# Nanobody design against an Alphaproteobacteria toxin

The target was a toxin from Alphaproteobacteria.

Target sequence: MTKLLRFTPAARADLAGIWNYTARHWDTQQADRYLEEVHGVCLALATGEMVSRPVDLRPGTRKARSGSHMVYVREGADTLDVIRILHQRQDVERHL

Starting nanobody, numbered sequentially along the chain: QLQLVESGGGLVQAGGSMRLSCAASGSVSGYEMGWHRQAPGKQRELVAAILSKFLFYDDSVKGRFTISRDNTKNTVYLQMNSLKVEDTAVYYCAREENSVRGIDAYWGQGTQVTVSS

Folding the sequences together gives this model.
């Protein structure tokens, strides 16, 4: 069963930032490919193909890795809400 | 200078469907593109946006509206189904602002959508 994939405004801003950083430091083709990989992780979570992991001290919030970023989600019965997409070295407590 | 021209608006009965088009004068590949709307007396609000394969929707239109684009035609679309009177607004196409890249938003002139009960 595929859950409905939704993105918070913060997650939208995160994706735009990731695209821009990658395009600036490499090129737009690499930025597109990187975002396609992130999108693939989001879809795999929504279909159940990929299993998320819990986030310590954040009940209901789960995570999965995509490249150098971590995708943070809340999983409902019929929805997958992508909350944030943060670089793996960012301080989770300050950004969640 | 990028120019965006919306078309496809008009009068439609509640429950009906309408498709808006936004023709760009140049390539919009790699940019976040969006549809915004402004009802009388209200602030302009984001309706939908597309970045790469990611689609973003305001909660009020989720499941009823679909954003898409055709990069070979430099055109962005908004398919609007199950229209409600509350959807009445001027709809604007935009290339979205990005302060990190120093990109100001580019806006079309808008197209009126009126949903009658």

All structures and binding effects here were computed, and would need experiments to confirm them.

## CDR2 and the neighbouring loops

The first step made K53R in CDR2, where the lysine lay against target E36 and H39. Carrying this mutation, the complex was predicted to be about as stable as before. Arginine kept both contacts and added a salt bridge to E36, while binder N98 lost its hydrogen bond to target N20, possibly offsetting the gain. The starting sequence remained the working design.

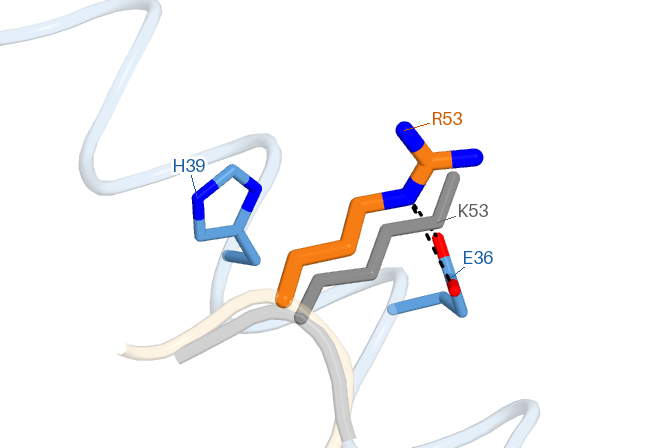
K53R beside target E36 and H39, with the old side chain gray, the new one orange and target residues blue. Throughout, dashed lines are the polar contacts of just the one model drawn; the discussion ignores those that don't recur across predictions.

Next came G30E, E32D and R101Y. Binder G30 had grazed target W19, E32 had formed a salt bridge with target R12, and R101 had rested on target W19 and N20. Predicted binding worsened sharply, and the set was dropped. No reliable pose emerged. The shorter aspartate may have struggled to reach R12, but any of the three could have been responsible.

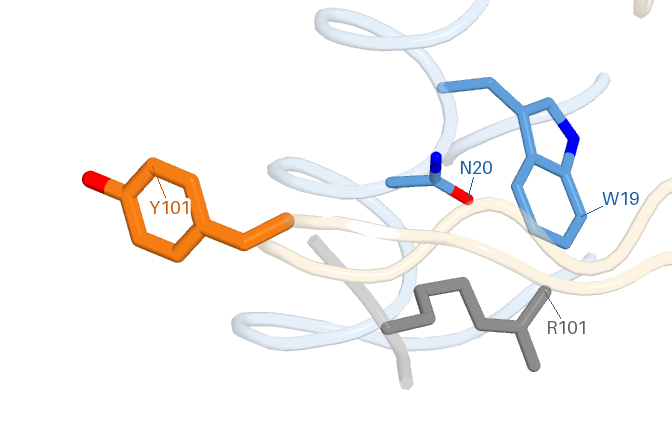
R101Y near target W19 and N20, with the variant laid onto the earlier pose.

G30K, F54L and N98F changed the glycine near target W19, the ring against target F7, L15, L35, V38 and H39, and the asparagine bonded to target N20. Swapped into the working design, they hardly altered predicted binding and were not kept. In a shifted pose, L54 touched only target L35 and H39, while K30 met target W19 and F98 met target A13 and A16. These contacts, with a new salt bridge from binder D59 to target R6, may have compensated for the lost ring.

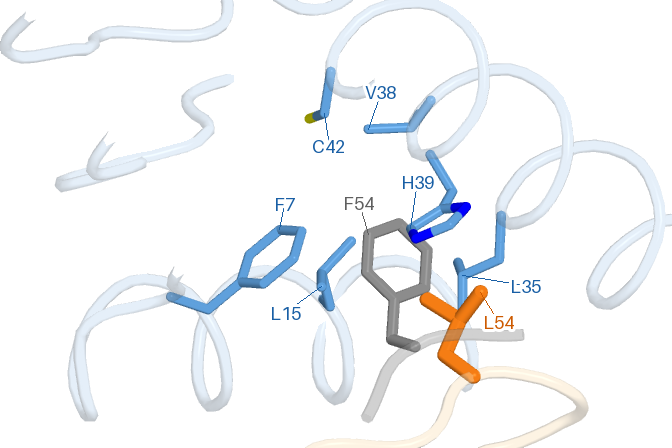
F54L among target F7, L15, L35, V38 and H39.

K53H and F54D replaced the lysine beside target E36 and H39 and the ring in the hydrophobic patch around target L35. In this variant, the binder's modelled hold was far weaker, with no dependable pose, and the pair was discarded. Burying a carboxylate among nonpolar side chains was a plausible cost, although the histidine could also have contributed.

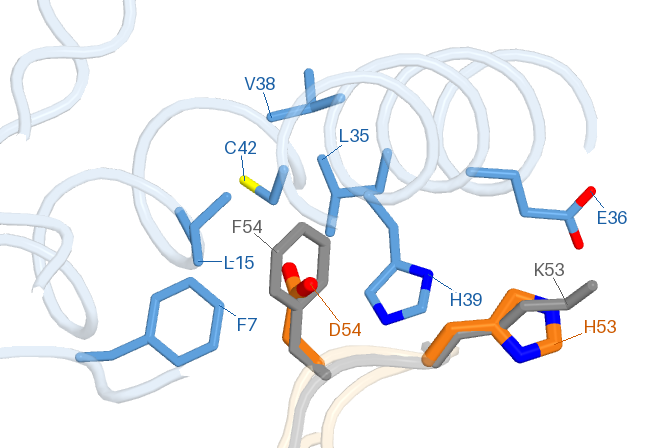
F54D and K53H laid onto the earlier pose, near target F7, L15, L35, E36 and H39.

L51I, S52L and F54I followed. Binder L51 had contacted target L15, A16, W19 and L35, while S52 and F54 also met L35. With these mutations, the modelled complex appeared less stable, so the working design stood. I51 reached only target A16, L52 lay against target D32 and L35, and I54 met target F7, L15 and H39. Binder K53 also lost its contacts, suggesting a looser fit across CDR2.

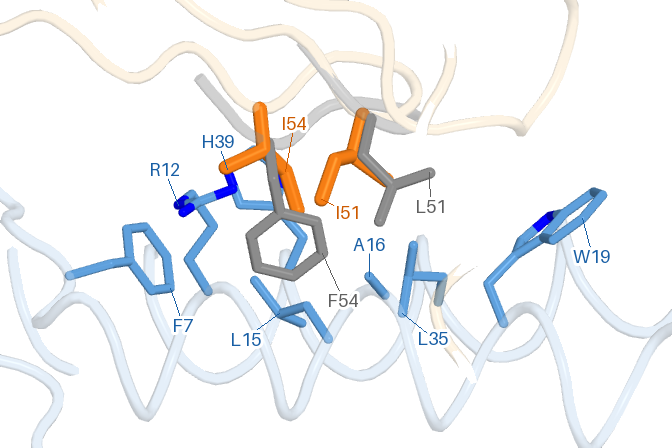
F54I and L51I with target F7, L15, A16, W19, L35 and H39.

V100L altered a CDR3 valine that only brushed target R24. Predicted binding held roughly level, and valine was retained. Leucine found no lasting partner, which suggested that this position contributed little to the interface.

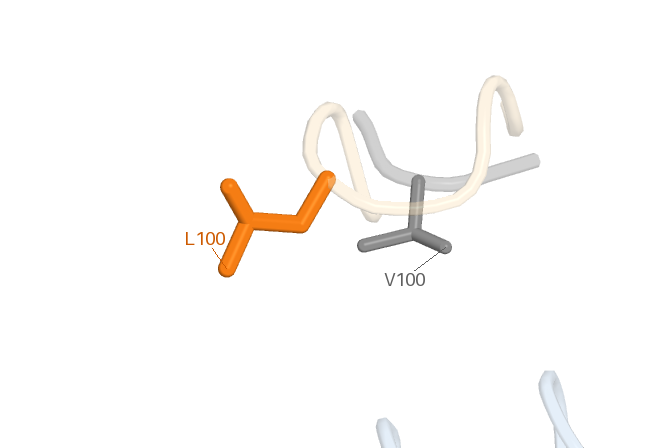
V100L, with no target residue close enough to be drawn.

The next step combined G30L, F56N and V100A. Binder G30 and V100 made only glancing contacts, while F56 sat against target F7, R12 and L15. Introduced into the working design, the set severely impaired predicted binding and was rejected. There was no trustworthy pose to inspect, but a small polar amide would probably have replaced the ring's packing poorly.

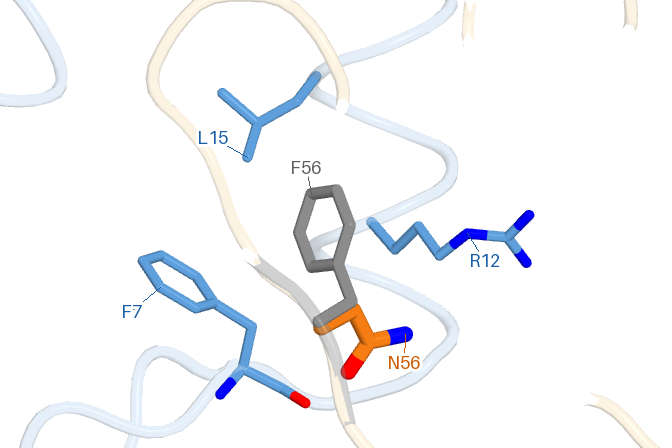
F56N laid onto the earlier pose beside target F7, R12 and L15.

G30L was then paired with K53H, changing the residues beside target W19 and target E36 and H39, respectively. In this variant, the computed grip was much weaker, and neither mutation was kept. The pose was uncertain. Each mutation had already appeared in a strongly disfavored set, but neither was tested alone, so their effects could not be separated.

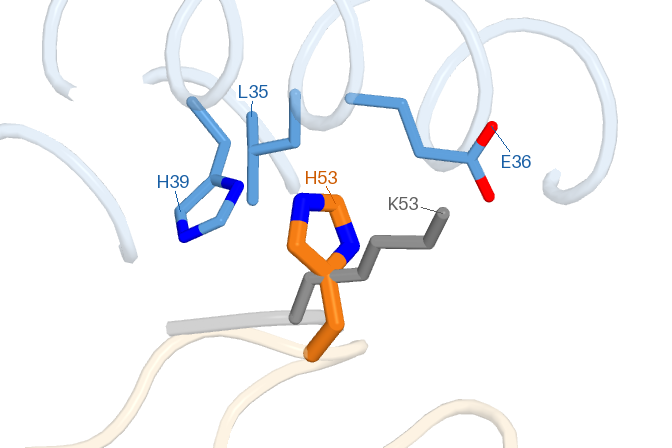
K53H laid onto the earlier pose near target L35, E36 and H39.

S52Y and F54L changed two CDR2 residues that both touched target L35. Carrying them, the complex was predicted to be far less stable, and they were set aside. The model settled on no clear pose. Because F54L had been tolerated in another combination, crowding by the rigid tyrosine ring was a reasonable, though unproven, explanation.

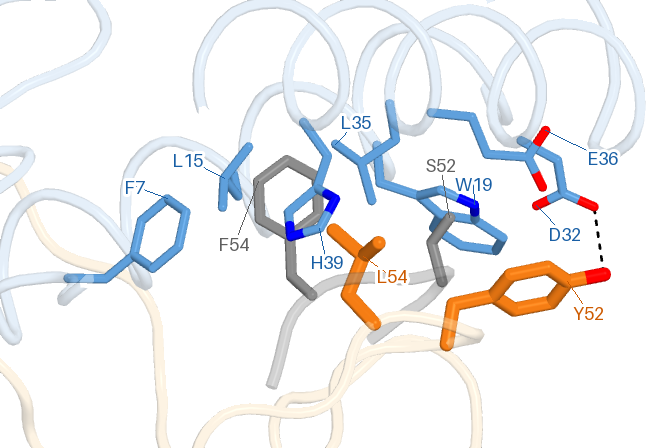
F54L and S52Y with target F7, L15, W19, D32, L35 and H39.

## CDR3 and CDR1 around target R12 and W19

N98Y replaced the CDR3 asparagine that hydrogen-bonded to target N20. Predicted binding improved, and this variant became the working design. Tyrosine hydrogen-bonded to target R12 and lay against A16, while binder Y31 gained contact with target W19. The larger side chain may have helped by covering the helix surface left open by the small alanine.

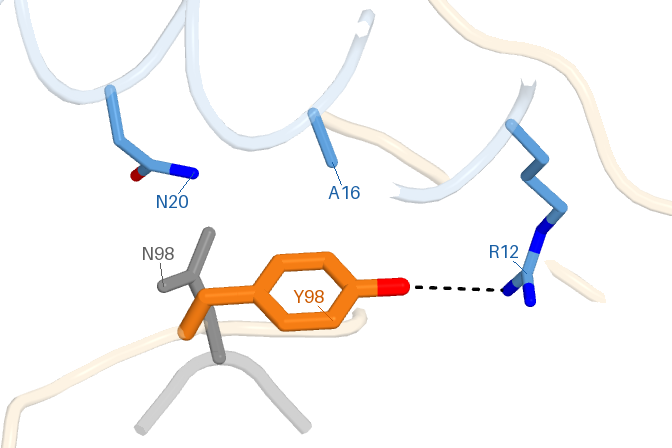
N98Y beside target R12, A16 and N20.

G30W and E32W came next in CDR1. Binder G30 now made a backbone hydrogen bond to target W19, and E32 still paired with target R12. Placed in the working design, the tryptophans impaired predicted binding and were not adopted. W30 spread over target W19, N20, A23 and R24, while W32 met target R12 and L15 and bonded to the R12 backbone. The added surface perhaps failed to repay the lost salt bridge.

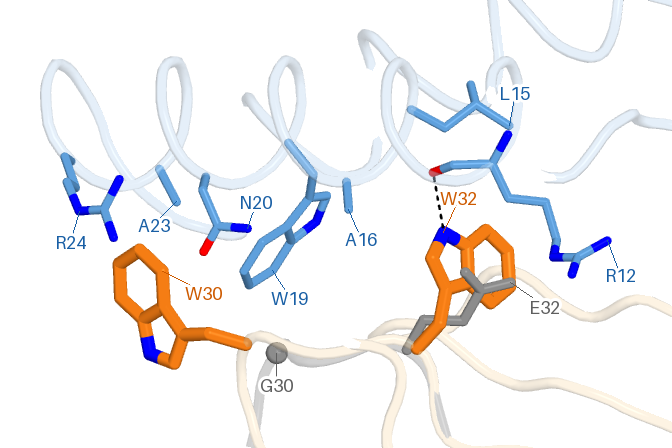
G30W and E32W near target R12, L15, W19, N20 and R24, with the old binder laid onto the new pose.

L55V and Y98M changed a leucine that skimmed target F7 and the tyrosine at target R12 and A16. In this variant, the expected hold was essentially unchanged, so L55 and Y98 stayed. V55 remained marginal, and M98 only grazed target A16 and N20. The tyrosine's hydrogen bond thus seemed dispensable, though the contacts did not explain why this pair did as well.

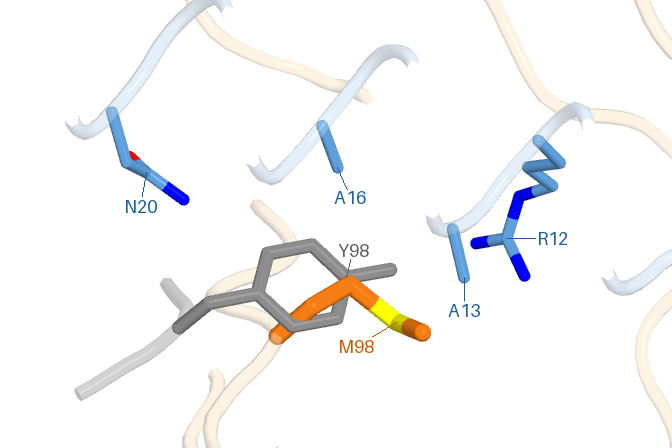
Y98M with target R12, A13, A16 and N20.

S29Y altered a CDR1 serine that had no consistent target contact. With this single mutation, the modelled complex appeared far less stable, and serine was retained. Tyrosine touched target T28 and D32 and hydrogen-bonded to the latter, while binder L46 lost contact with target R12. Those changes did not account for so large a penalty.

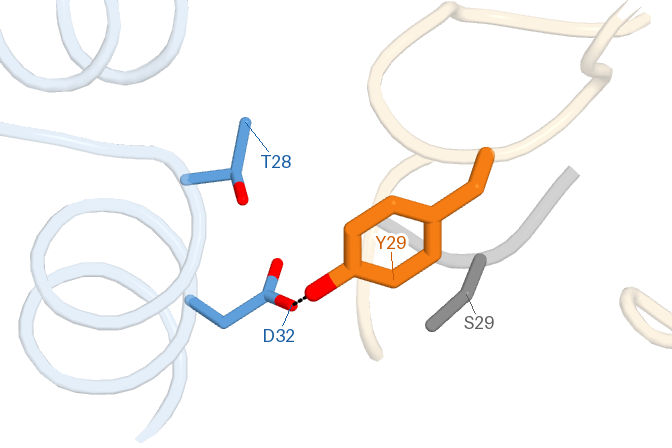
S29Y beside target T28 and D32.

S29Y was also combined with G30K and K53R, replacing the free serine, the glycine bonded to target W19 and the lysine against target E36 and H39. Computed binding worsened greatly, and the set was dropped. Y29 again bonded to target D32, K30 made only faint contacts, and R53 touched target E36 without a salt bridge. Given its effect alone, S29Y was the likeliest cause.

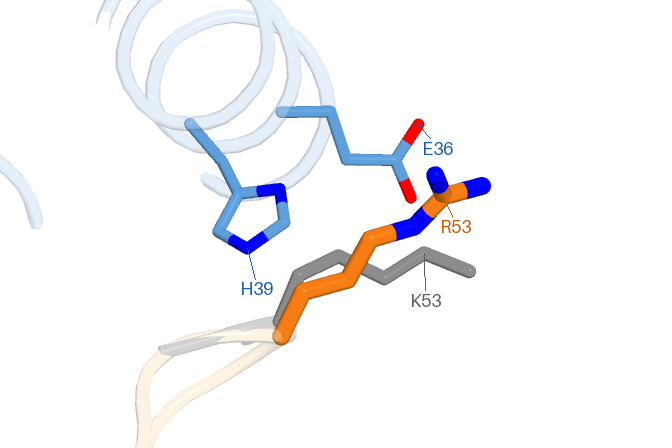
K53R next to target E36 and H39.

## CDR2 at the hydrophobic patch and its acidic edge

S52R and F54V changed a serine that now hydrogen-bonded to target D32 and touched L35, and the ring spanning target F7, L15, L35, V38 and H39. Swapped into the working design, they greatly boosted predicted binding and were both carried forward. The pose shifted: R52 formed a salt bridge with target D32 and lay along W19 and L35, while V54 kept only target L35 and H39. Arginine's long stem and charged tip plausibly suited this boundary between nonpolar and acidic surface. The smaller valine may have allowed the shift, but neither mutation was isolated.

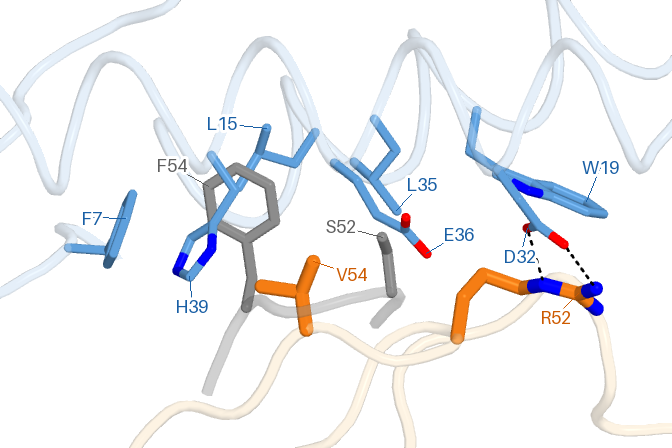
F54V and S52R among target F7, L15, W19, D32, L35 and H39.

R52W then replaced the arginine contacting target W19, D32 and L35. In this variant, the binder's predicted hold was far weaker, and R52 stayed. No convincing pose was found. Tryptophan could not supply the salt bridge, and its bulk may have fitted poorly, as suspected earlier for tyrosine.

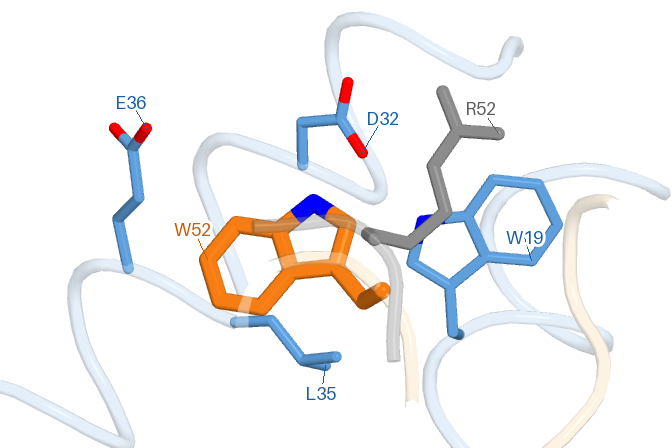
R52W laid onto the earlier pose near target W19, D32, L35 and E36.

L51I, K53R and V54I came together. Binder L51 had touched target L15, A16 and L35, K53 now scarcely reached target E36, and V54 met target L35 and H39. Carrying all three, the complex was predicted to be more stable, and the variant became the working design. I51 contacted target R12 and A16, R53 formed a salt bridge with target E36, and I54 kept valine's partners. All three had appeared earlier in variants that brought no gain, so their joint value may have depended on the shifted pose.

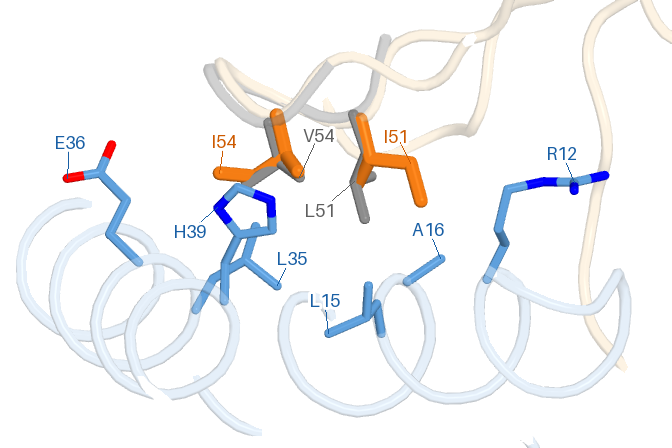
L51I and V54I with target R12, L15, A16, L35 and H39.

R53S replaced the arginine paired with target E36. Modelled binding worsened, and arginine was retained. Serine still hydrogen-bonded to E36, suggesting that in this pose a neutral bond was worth less than the charge pair.

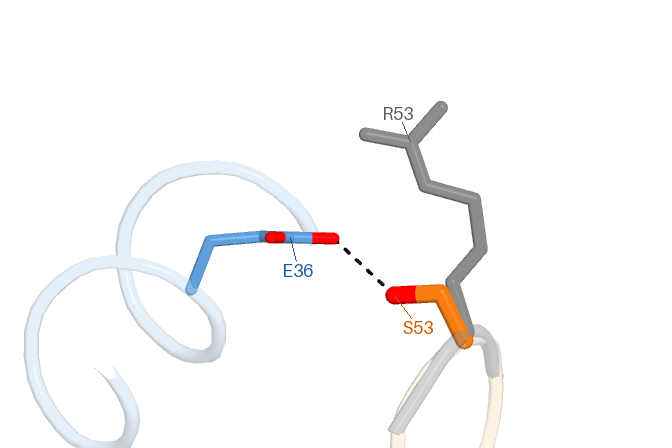
R53S beside target E36.

F56Y added a hydroxyl to the ring nestled against target F7, R12 and L15. Put into the working design, it severely impaired predicted binding and was rejected. No reliable pose remained. The site probably offered neither room nor a partner for the hydroxyl, and a dislike of polar groups would also fit the earlier set containing F56N.

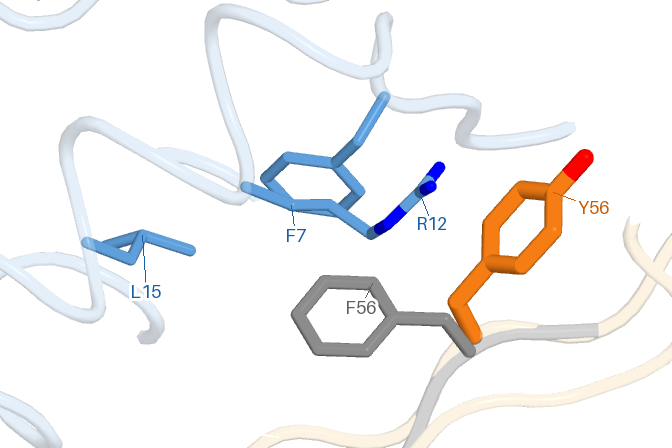
F56Y laid onto the earlier pose beside target F7, R12 and L15.

## The whole interface

The best design overall carried L51I, S52R, K53R, F54I and N98Y, and was predicted to bind far better than the start, in a confidently modelled pose.

Final sequence: QLQLVESGGGLVQAGGSMRLSCAASGSVSGYEMGWHRQAPGKQRELVAAIIRRILFYDDSVKGRFTISRDNTKNTVYLQMNSLKVEDTAVYYCAREEYSVRGIDAYWGQGTQVTVSS

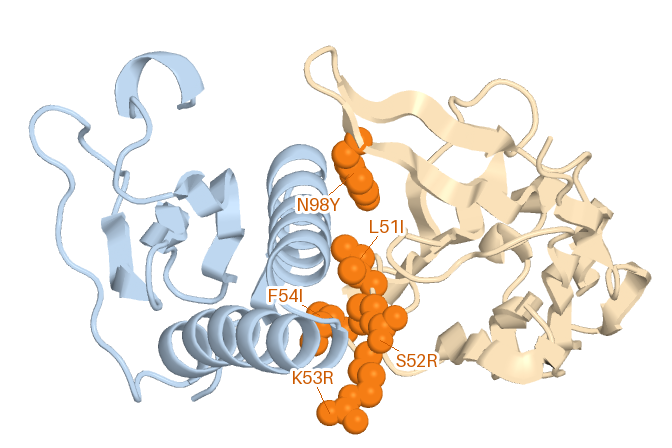
The final complex, with the target pale blue, the binder pale orange and side chains that differ from the start as orange spheres.

The predictions favored a binder whose CDR2 combined nonpolar packing with positive charge. They favored phenylalanine at binder position 56, against target F7, R12 and L15, and arginines at 52 and 53, facing target D32 and E36. Alongside those arginines, branched aliphatic residues suited positions 51 and 54. Around this core, binder E32 and D59 paired with target R12 and R6, and the G30 backbone bonded to target N20. At binder position 98, tyrosine was preferred to asparagine and ended up against target A13.

The clearest things to avoid were tyrosine at binder positions 29 and 56, tryptophan at 52 and, less severely, serine at 53. Aspartate at 54, histidine at 53, leucine at 30 and replacements of E32 were disfavored too, but were tested only in combinations. Extra contact alone did not ensure better predicted binding, and the predictions leaned toward matched charges around a well-fitted hydrophobic core.